The surface this binder covers is built mostly from loops, with proline, valine and tryptophan side chains lying among polar and charged groups. It belongs to a bacterial dinitrogenase iron-molybdenum cofactor biosynthesis domain-containing protein, and the binder is a 73-residue minibinder that meets it with two helices. All the structures and outcomes here are computed predictions about the interface, not measurements.

Target sequence: MKIAVPVWEGKVSPVFDTATRLLVVQMEGRREKERFTTPLHEEEPSRRCLYLKNIGVDTLICGAISRPFFEMLSAFGMEVIAWITGPQEKVIDAWMNGCLLREEFLMPGCSHDSLYGEG

Starting binder: SKARDAREREVARMLLGQSRAFLKRMKDPALLRLFRRLLRKIKRQLEKIPDEESREIAEAIQEQIEAINEALQ

Structure prediction before any mutation:
Amino acid sequence: MKIAVPVWEGKVSPVFDTATRLLVVQMEGRREKERFTTPLHEEEPSRRCLYLKNIGVDTLICGAISRPFFEMLSAFGMEVIAWITGPQEKVIDAWMNGCLLREEFLMPGCSHDSLYGEG
Amino acid sequence: SKARDAREREVARMLLGQSRAFLKRMKDPALLRLFRRLLRKIKRQLEKIPDEESREIAEAIQEQIEAINEALQ
């Protein structure tokens, strides 16, 4: 299982649509096996989303995301957990421990129901 | 709480900085509108925090919202 996090300076990138680096973590259950980072340079929406699919991303943990990207990634069968902020390592640890939906990781001014990528 | 308030200021500064950088590079209207929406949301949270630092960040955010509005004309 692979989780992916758009990252910027050690933190979750605030907007998926403009993120330029992706941290990919290979999971065995809820335990990290390995990780790598990869550039995210595709700007064309179908190619950008296909890139994540071809890597084999199962779950995307991101900040804000526009509705077209959210819908396309969801159509590929990807789980999208949007509206997340924080240091990347705390966010990954929270996901592994089932605590990611705590208020401290929610983008300020958003609700837990913001997982749809509402704008 | 003080921890929540500090986190909200930190997220606000990050969004402000990335919005400024994005405005310089690209002017995709859909993305400008997304940044504006996020900036408005965080500004409303900061306005609930009764201190000078939060007020100053909210003012800087308002200036950036106005810059985005101008770019969208």
């Amino acid at each position: 299982m692979k989780i992916a996090v758009p990252v910027w300076e050690g933190k979750v990138s605030p907007v998926f649509d403009t993120a330029t680096r992706l941290l990919v973590v290979q999971m065995e259950g809820r335990r990290e096996k390995e990780r790598f980072t990869t550039p995210l340079h595709e700007e064309e929406p179908s190619r950008r989303c296909l890139y994540l699919k071809n890597i084999g991303v199962d779950t995307l943990i991101c900040g804000a995301i526009s509705r077209p990207f959210f819908e396309m990634l969801s159509a590929f069968g990807m789980e999208v957990i949007a509206w997340i902020t924080g240091p990347q390592e705390k966010v990954i640890d929270a996901w592994m421990n089932g605590c990611l939906l705590r208020e401290e990781f929610l983008m300020p001014g958003c609700s837990h129901d913001s997982l749809y990528g509402e704008g | 709480s003080k921890a929540r308030d500090a986190r909200e200021r930190e997220v606000a500064r990050m969004l402000l900085g990335q919005s400024r950088a994005f405005l310089k590079r690209m002017k995709d209207p859909a993305l400008l509108r997304l940044f504006r929406r996020l900036l408005r949301k965080i500004k409303r949270q900061l306005e609930k925090i009764p201190d000078e630092e939060s007020r100053e960040i909210a003012e800087a955010i308002q200036e950036q919202i106005e810059a985005i509005n101008e770019a969208l004309q």

Each trial makes replacements in the incumbent, meaning the best binder so far, and is compared with it.

Trial 1 changes R to A at position 7, L to K at position 31 and R to M at position 37. On the binder's first helix, R7 hydrogen-bonds to the target backbone at E103, E104 and L106. On the second, L31 rests against target D17 and T18, and R37 bonds to the backbone of target G119. Here is the call: predicted binding is sharply down. A7 holds no steady contact, K31 keeps the leucine's neighbours, and M37 only grazes target W83. Losing the arginines' hydrogen bonds is a plausible cause, though the three replacements cannot be separated.

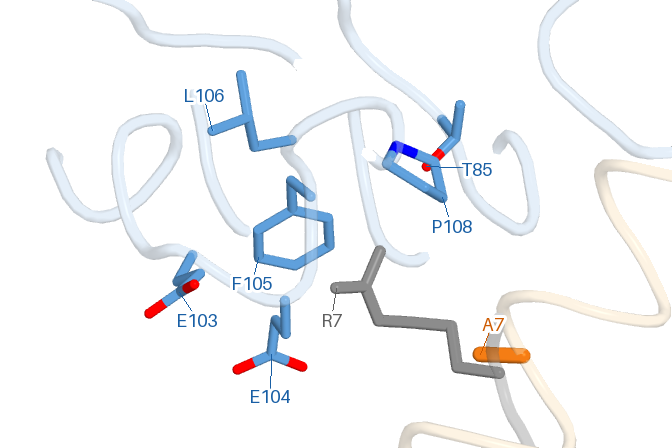
R to A at position 7 near target E103, E104 and L106, with the old side chain gray, the new one orange and target residues blue. Here and below, any dashes link polar atoms that lie close in one sampled model; the text counts only contacts that most of the models share.

Trial 2 changes R to V at position 7, L to Q at position 15 and F to A at position 35. Binder R7 makes the backbone bonds just described, while L15 sits on target P14 and F35 on target V15. In silico, this set should greatly lower affinity. No reliable bound arrangement emerges, perhaps because a polar anchor and hydrophobic packing are given up together.

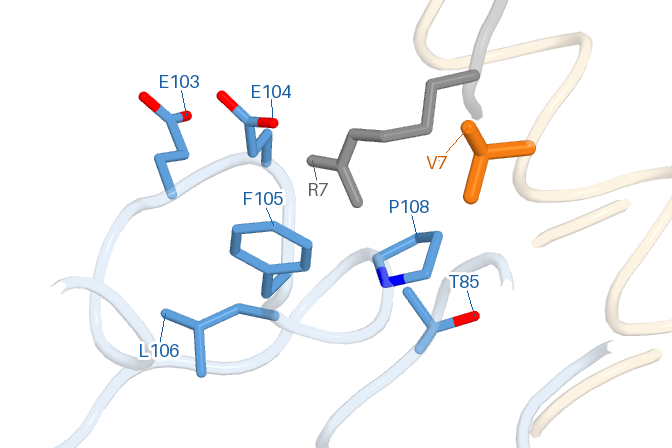
R to V at position 7, beside target E103, E104 and L106.

Trial 3 changes E to Q at position 10, R to S at position 37 and L to F at position 38. Binder E10 forms a salt bridge with target K11, R37 reaches target G119, and L38 nestles against target A64 and W83. This sequence is predicted to bind far more loosely. Its placement is too uncertain to read new contacts from. Crowding by the phenylalanine and the loss of polar links are both possible reasons.

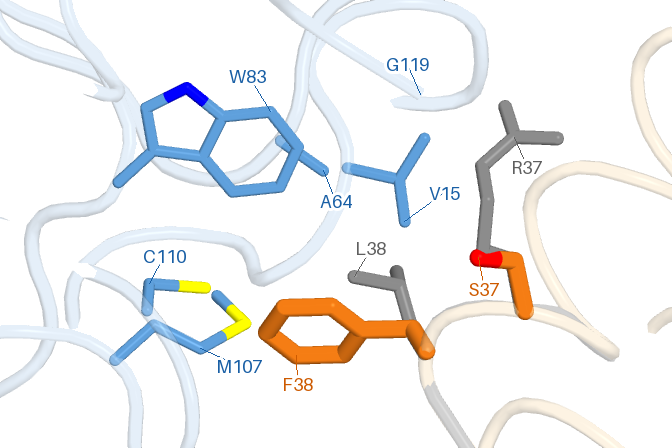
L to F at position 38 and R to S at position 37, laid onto the incumbent's pose near target A64, W83 and G119.

Trial 4 changes E to M at position 8 and R to L at position 37. Binder E8 lies against target P108, and R37 bonds to the backbone of target G119. The computed call is that binding is down. M8 still touches P108, while L37 leans on target G117. Leucine's side chain cannot donate a hydrogen bond, which may matter, but the methionine could also contribute.

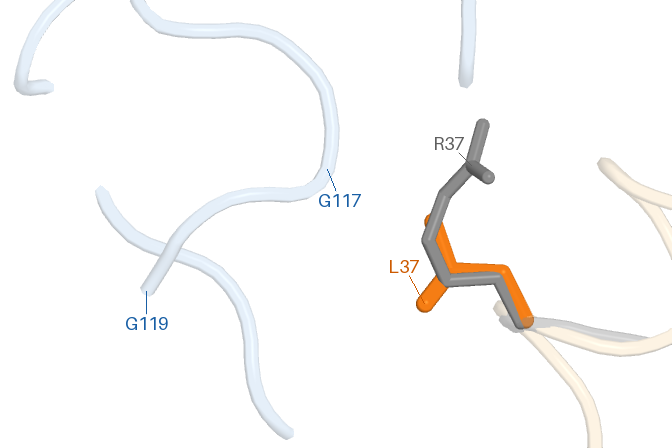
R to L at position 37, with target G117 and G119.

Trial 5 changes L to P at position 31, L to R at position 34 and Q to R at position 45. Binder L31 touches target D17 and T18, L34 just brushes target V15, D17, A64 and S66, and Q45 lies on target P108 and G109. In silico, affinity should fall a long way. The variant finds no convincing position on the target. Proline may disturb the second helix, and arginine may be hard to bury at position 34, but neither is tested alone.

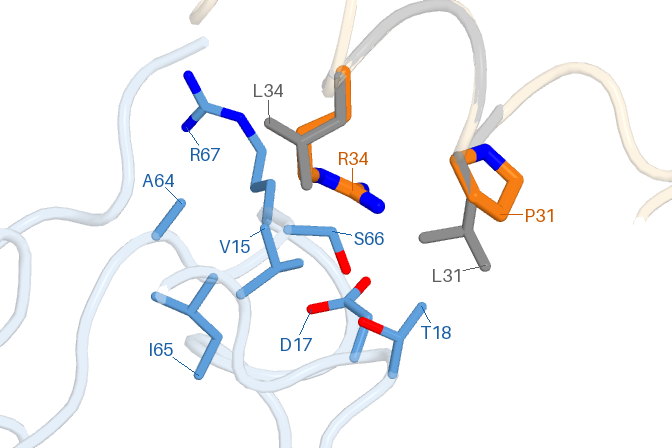
L to R at position 34 and L to P at position 31, laid onto the incumbent's pose near target V15, D17, T18 and S66.

Trial 6 changes L to F at position 15 and R to V at position 37, where the old residues meet target P14 and G119, respectively. The resulting sequence is expected to bind much more loosely. There is no trustworthy complex to inspect. The ring may be too bulky beside the proline, and valine both removes a hydrogen bond donor and suits a helix less well.

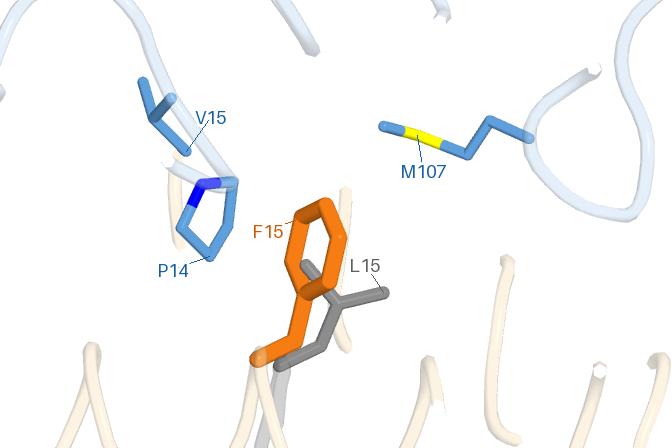
L to F at position 15, near target P14, V15 and M107.

Trial 7 makes one replacement, L to Y at position 38, where leucine fits against target A64 and W83. Here the call is that modelled binding is steeply down. The binder no longer settles into a dependable pose, and this time a single position is responsible. The likely reading is that the site has room for leucine but not for a long, rigid ring with a polar tip.

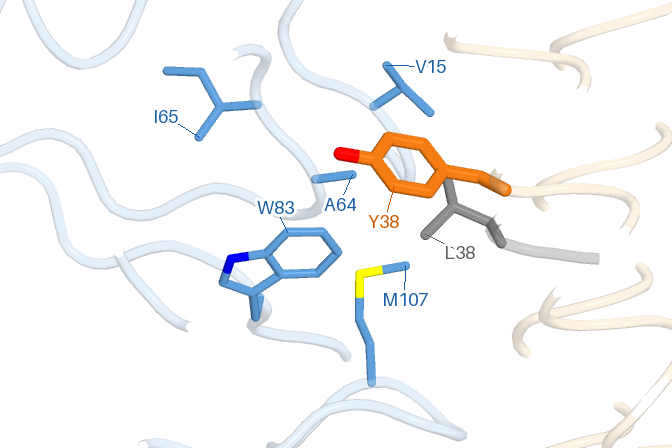
L to Y at position 38, among target V15, A64, W83 and M107.

Trial 8 changes L to F at position 34, where leucine only skims target V15, D17, A64 and S66. In silico, this replacement should raise affinity. F34 packs against target D17, A64, I65, S66 and W83, suggesting that the ring fills space the leucine leaves open. This variant becomes the incumbent.

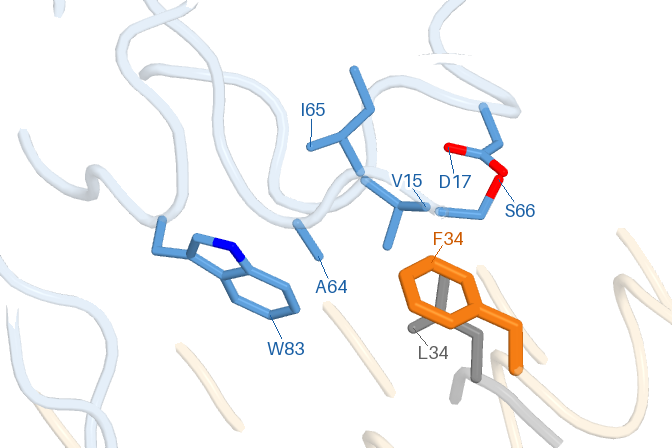
L to F at position 34, with target D17, A64, I65, S66 and W83.

Trial 9 changes Q to S at position 18 and F to D at position 35. In the incumbent, Q18 touches target P14, and F35 covers target V15 and T18. The sequence with this pair is predicted to bind more loosely. S18 scarcely reaches the target and D35 has no lasting contact, while binder I42 and Q45 also lose some packing. The shorter side chains probably leave this target loop poorly covered.

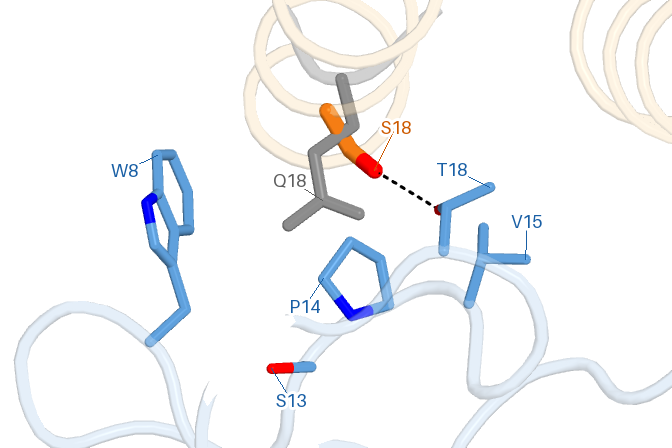
Q to S at position 18, facing target P14, V15 and T18.

Trial 10 changes Q to N at position 45, where glutamine rests on target P108 and G109. The call for this replacement: predicted binding is far down. N45 hardly reaches either residue. Elsewhere, binder R7 trades its bond to target L106 for a salt bridge with target E103, and binder L15 comes off target P14. Asparagine is the same amide with one less methylene, so reach seems to matter here.

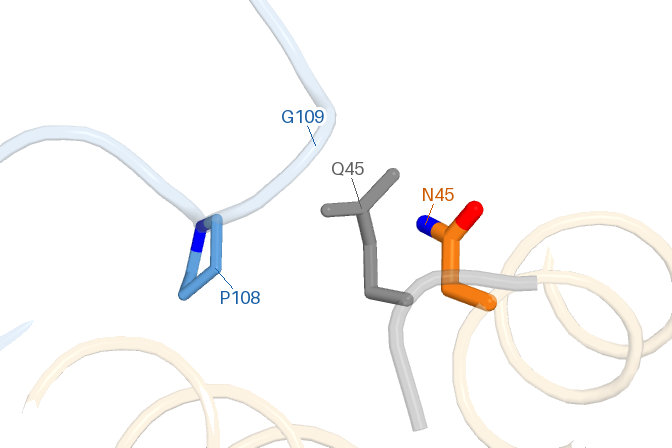
Q to N at position 45, beside target P108 and G109.

Trial 11 changes E to D at position 10, where glutamate packs and pairs with target K11. In silico, this should leave affinity about the same. D10 makes no stable contact, so the salt bridge appears to add little, as is common for ion pairs exposed to water. The incumbent keeps E10.

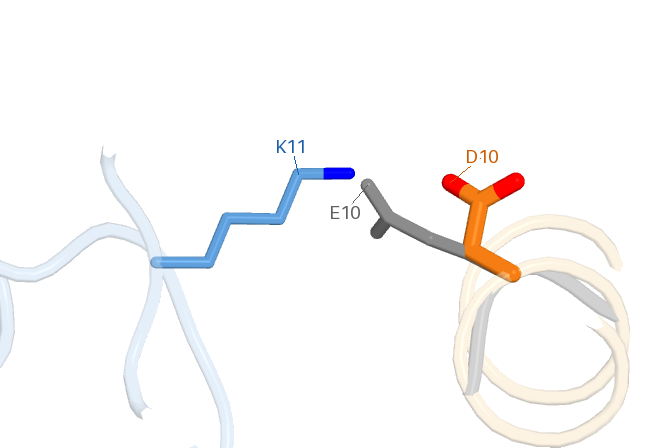
E to D at position 10, with target K11.

Trial 12 changes Q to Y at position 18 and R to K at position 37. Binder Q18 touches target P14, and in this incumbent R37 only grazes target G119. The sequence containing both is predicted to bind more tightly. Y18 lies against target W8, P14 and V15 and hydrogen-bonds to the backbone and side chain of target T18. K37 has no steady partner, and the salt bridge from binder E10 is lost. The contacts point to the tyrosine, although it is not isolated. Both replacements join F34 in the incumbent.

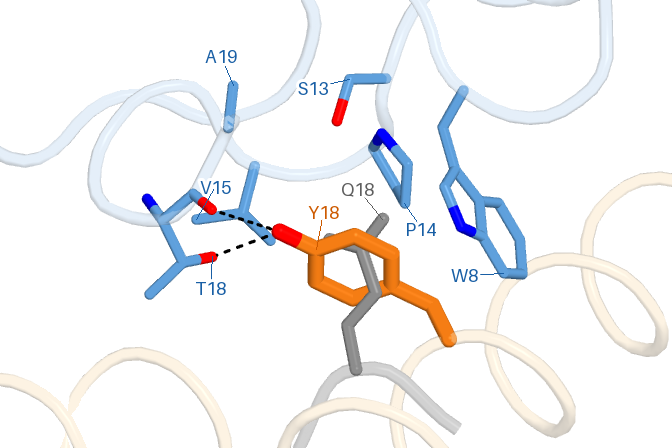
Q to Y at position 18, with target W8, P14, V15 and T18.

Trial 13 changes E to V at position 8, F to H at position 35 and I to Y at position 42. Binder E8 touches target P108, F35 target V15, and I42 target M107 and P108. The computed call is that binding is essentially flat. All three new residues keep those contacts, while H35 adds a hydrogen bond to target T18 and Y42 adds one to the backbone of target P108. Gains and costs may be cancelling, and the incumbent stays.

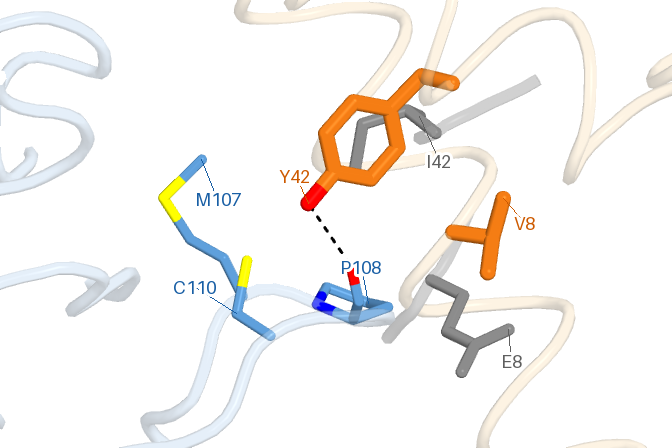
I to Y at position 42 and E to V at position 8, near target M107, P108 and C110.

Trial 14 takes I to Y at position 42 alone, again replacing the isoleucine that lies on target M107 and P108. In silico, it should lower affinity substantially. Y42 keeps that packing and bonds to the P108 backbone, but binder L38 loses target M107, and binder Q45 swaps its packing on target P108 and G109 for a hydrogen bond. The ring may unsettle its neighbours more than new polar contacts repay. By comparison, V8, H35 or both apparently offset this cost in trial 13.

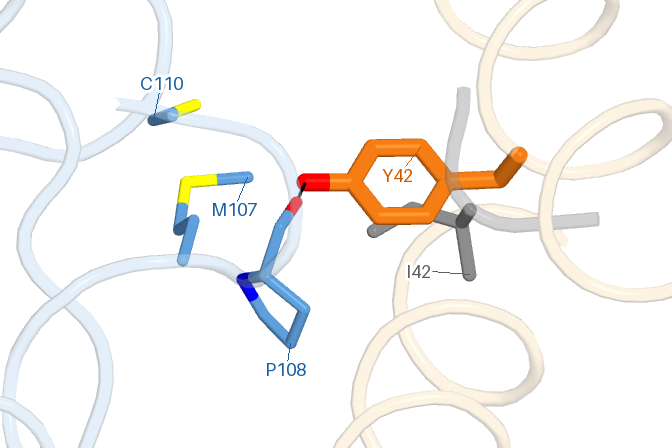
I to Y at position 42, beside target M107, P108 and C110.

Trial 15 changes E to V at position 8, Y to Q at position 18 and K to G at position 41. Binder E8 touches target P108, Y18 engages target W8, P14, V15 and T18, and K41 lies along target G109 and C110. This sequence is expected to bind more loosely. V8 keeps its contact, Q18 retains only P14, and G41 has no steady partner. Reduced coverage and a flexible glycine within a helix could each contribute.

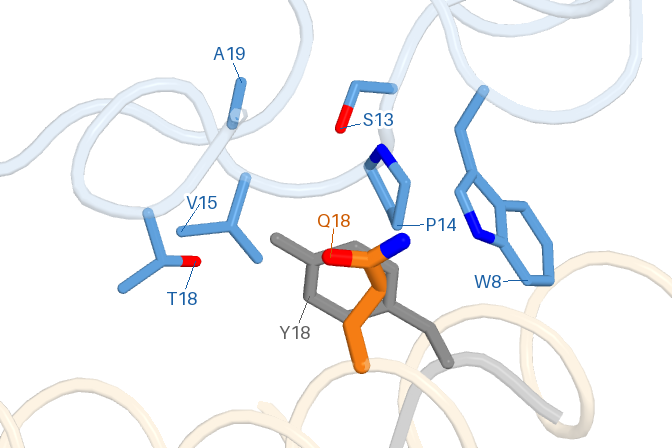
Y to Q at position 18, near target W8, P14, V15 and T18.

Trial 16 changes Y to Q at position 18, M to S at position 26 and F to H at position 35. Binder Y18 has the contacts just described, M26 reaches from a loop to target T18, and F35 sits on target V15. Here is the call: predicted binding is up. Q18 now hydrogen-bonds to target T18 and the backbone of target V15. H35 packs against both and also bonds to T18, while S26 bonds to target E43. Glutamine thus seems to depend on its neighbours, joining a polar network that it lacks in trial 15. No one replacement can take the credit, and all three are carried forward.

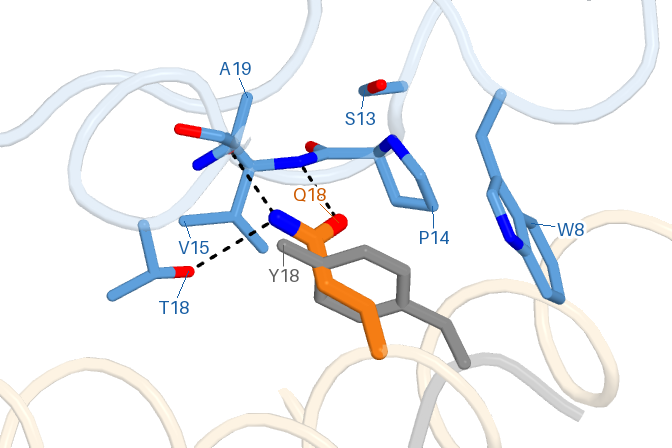
Y to Q at position 18, with target P14, V15, T18 and A19.

The best design overall is the one from trial 16: SKARDAREREVARMLLGQSRAFLKRSKDPALLRFHRKLLRKIKRQLEKIPDEESREIAEAIQEQIEAINEALQ

It differs from the start by S26, F34, H35 and K37, and it is predicted to bind far more tightly.

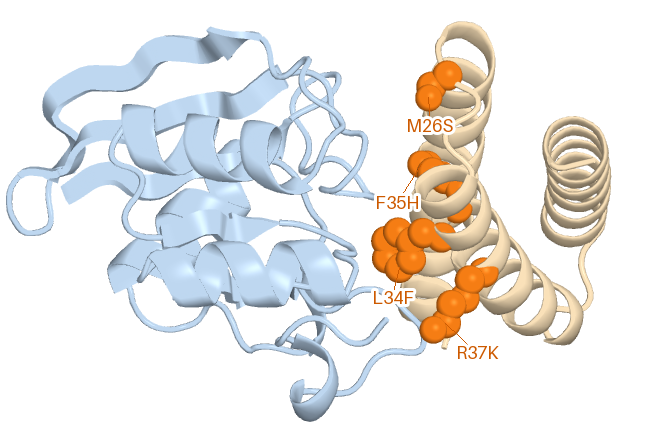
The whole final complex, with the target pale blue, the binder pale orange and the side chains that differ from the start as orange spheres.

For this target, the predictions favor a closely fitted hydrophobic centre with hydrogen bonds beside it. The clearest preferences are on the binder's second helix: phenylalanine at 34 against target A64, I65 and S66, leucine at 38 beside target W83, isoleucine over tyrosine at 42, and glutamine over the shorter asparagine at 45. Positions 42 and 45 make no steady contact in the final model, so their case rests on earlier incumbents. Around target V15, T18 and E43, binder Q18, S26 and H35 are favored as a group, with tyrosine an option at 18 when 35 is phenylalanine.

Binder R7, L15 and L31 look worth keeping, though they are only ever replaced alongside other residues. The salt bridge from position 10 appears dispensable, and lysine is tolerated at 37. The predictions argue against tyrosine at 38 or 42 and, less directly, against cutting back the side chains at 18 and 35 or putting proline or glycine into the second helix.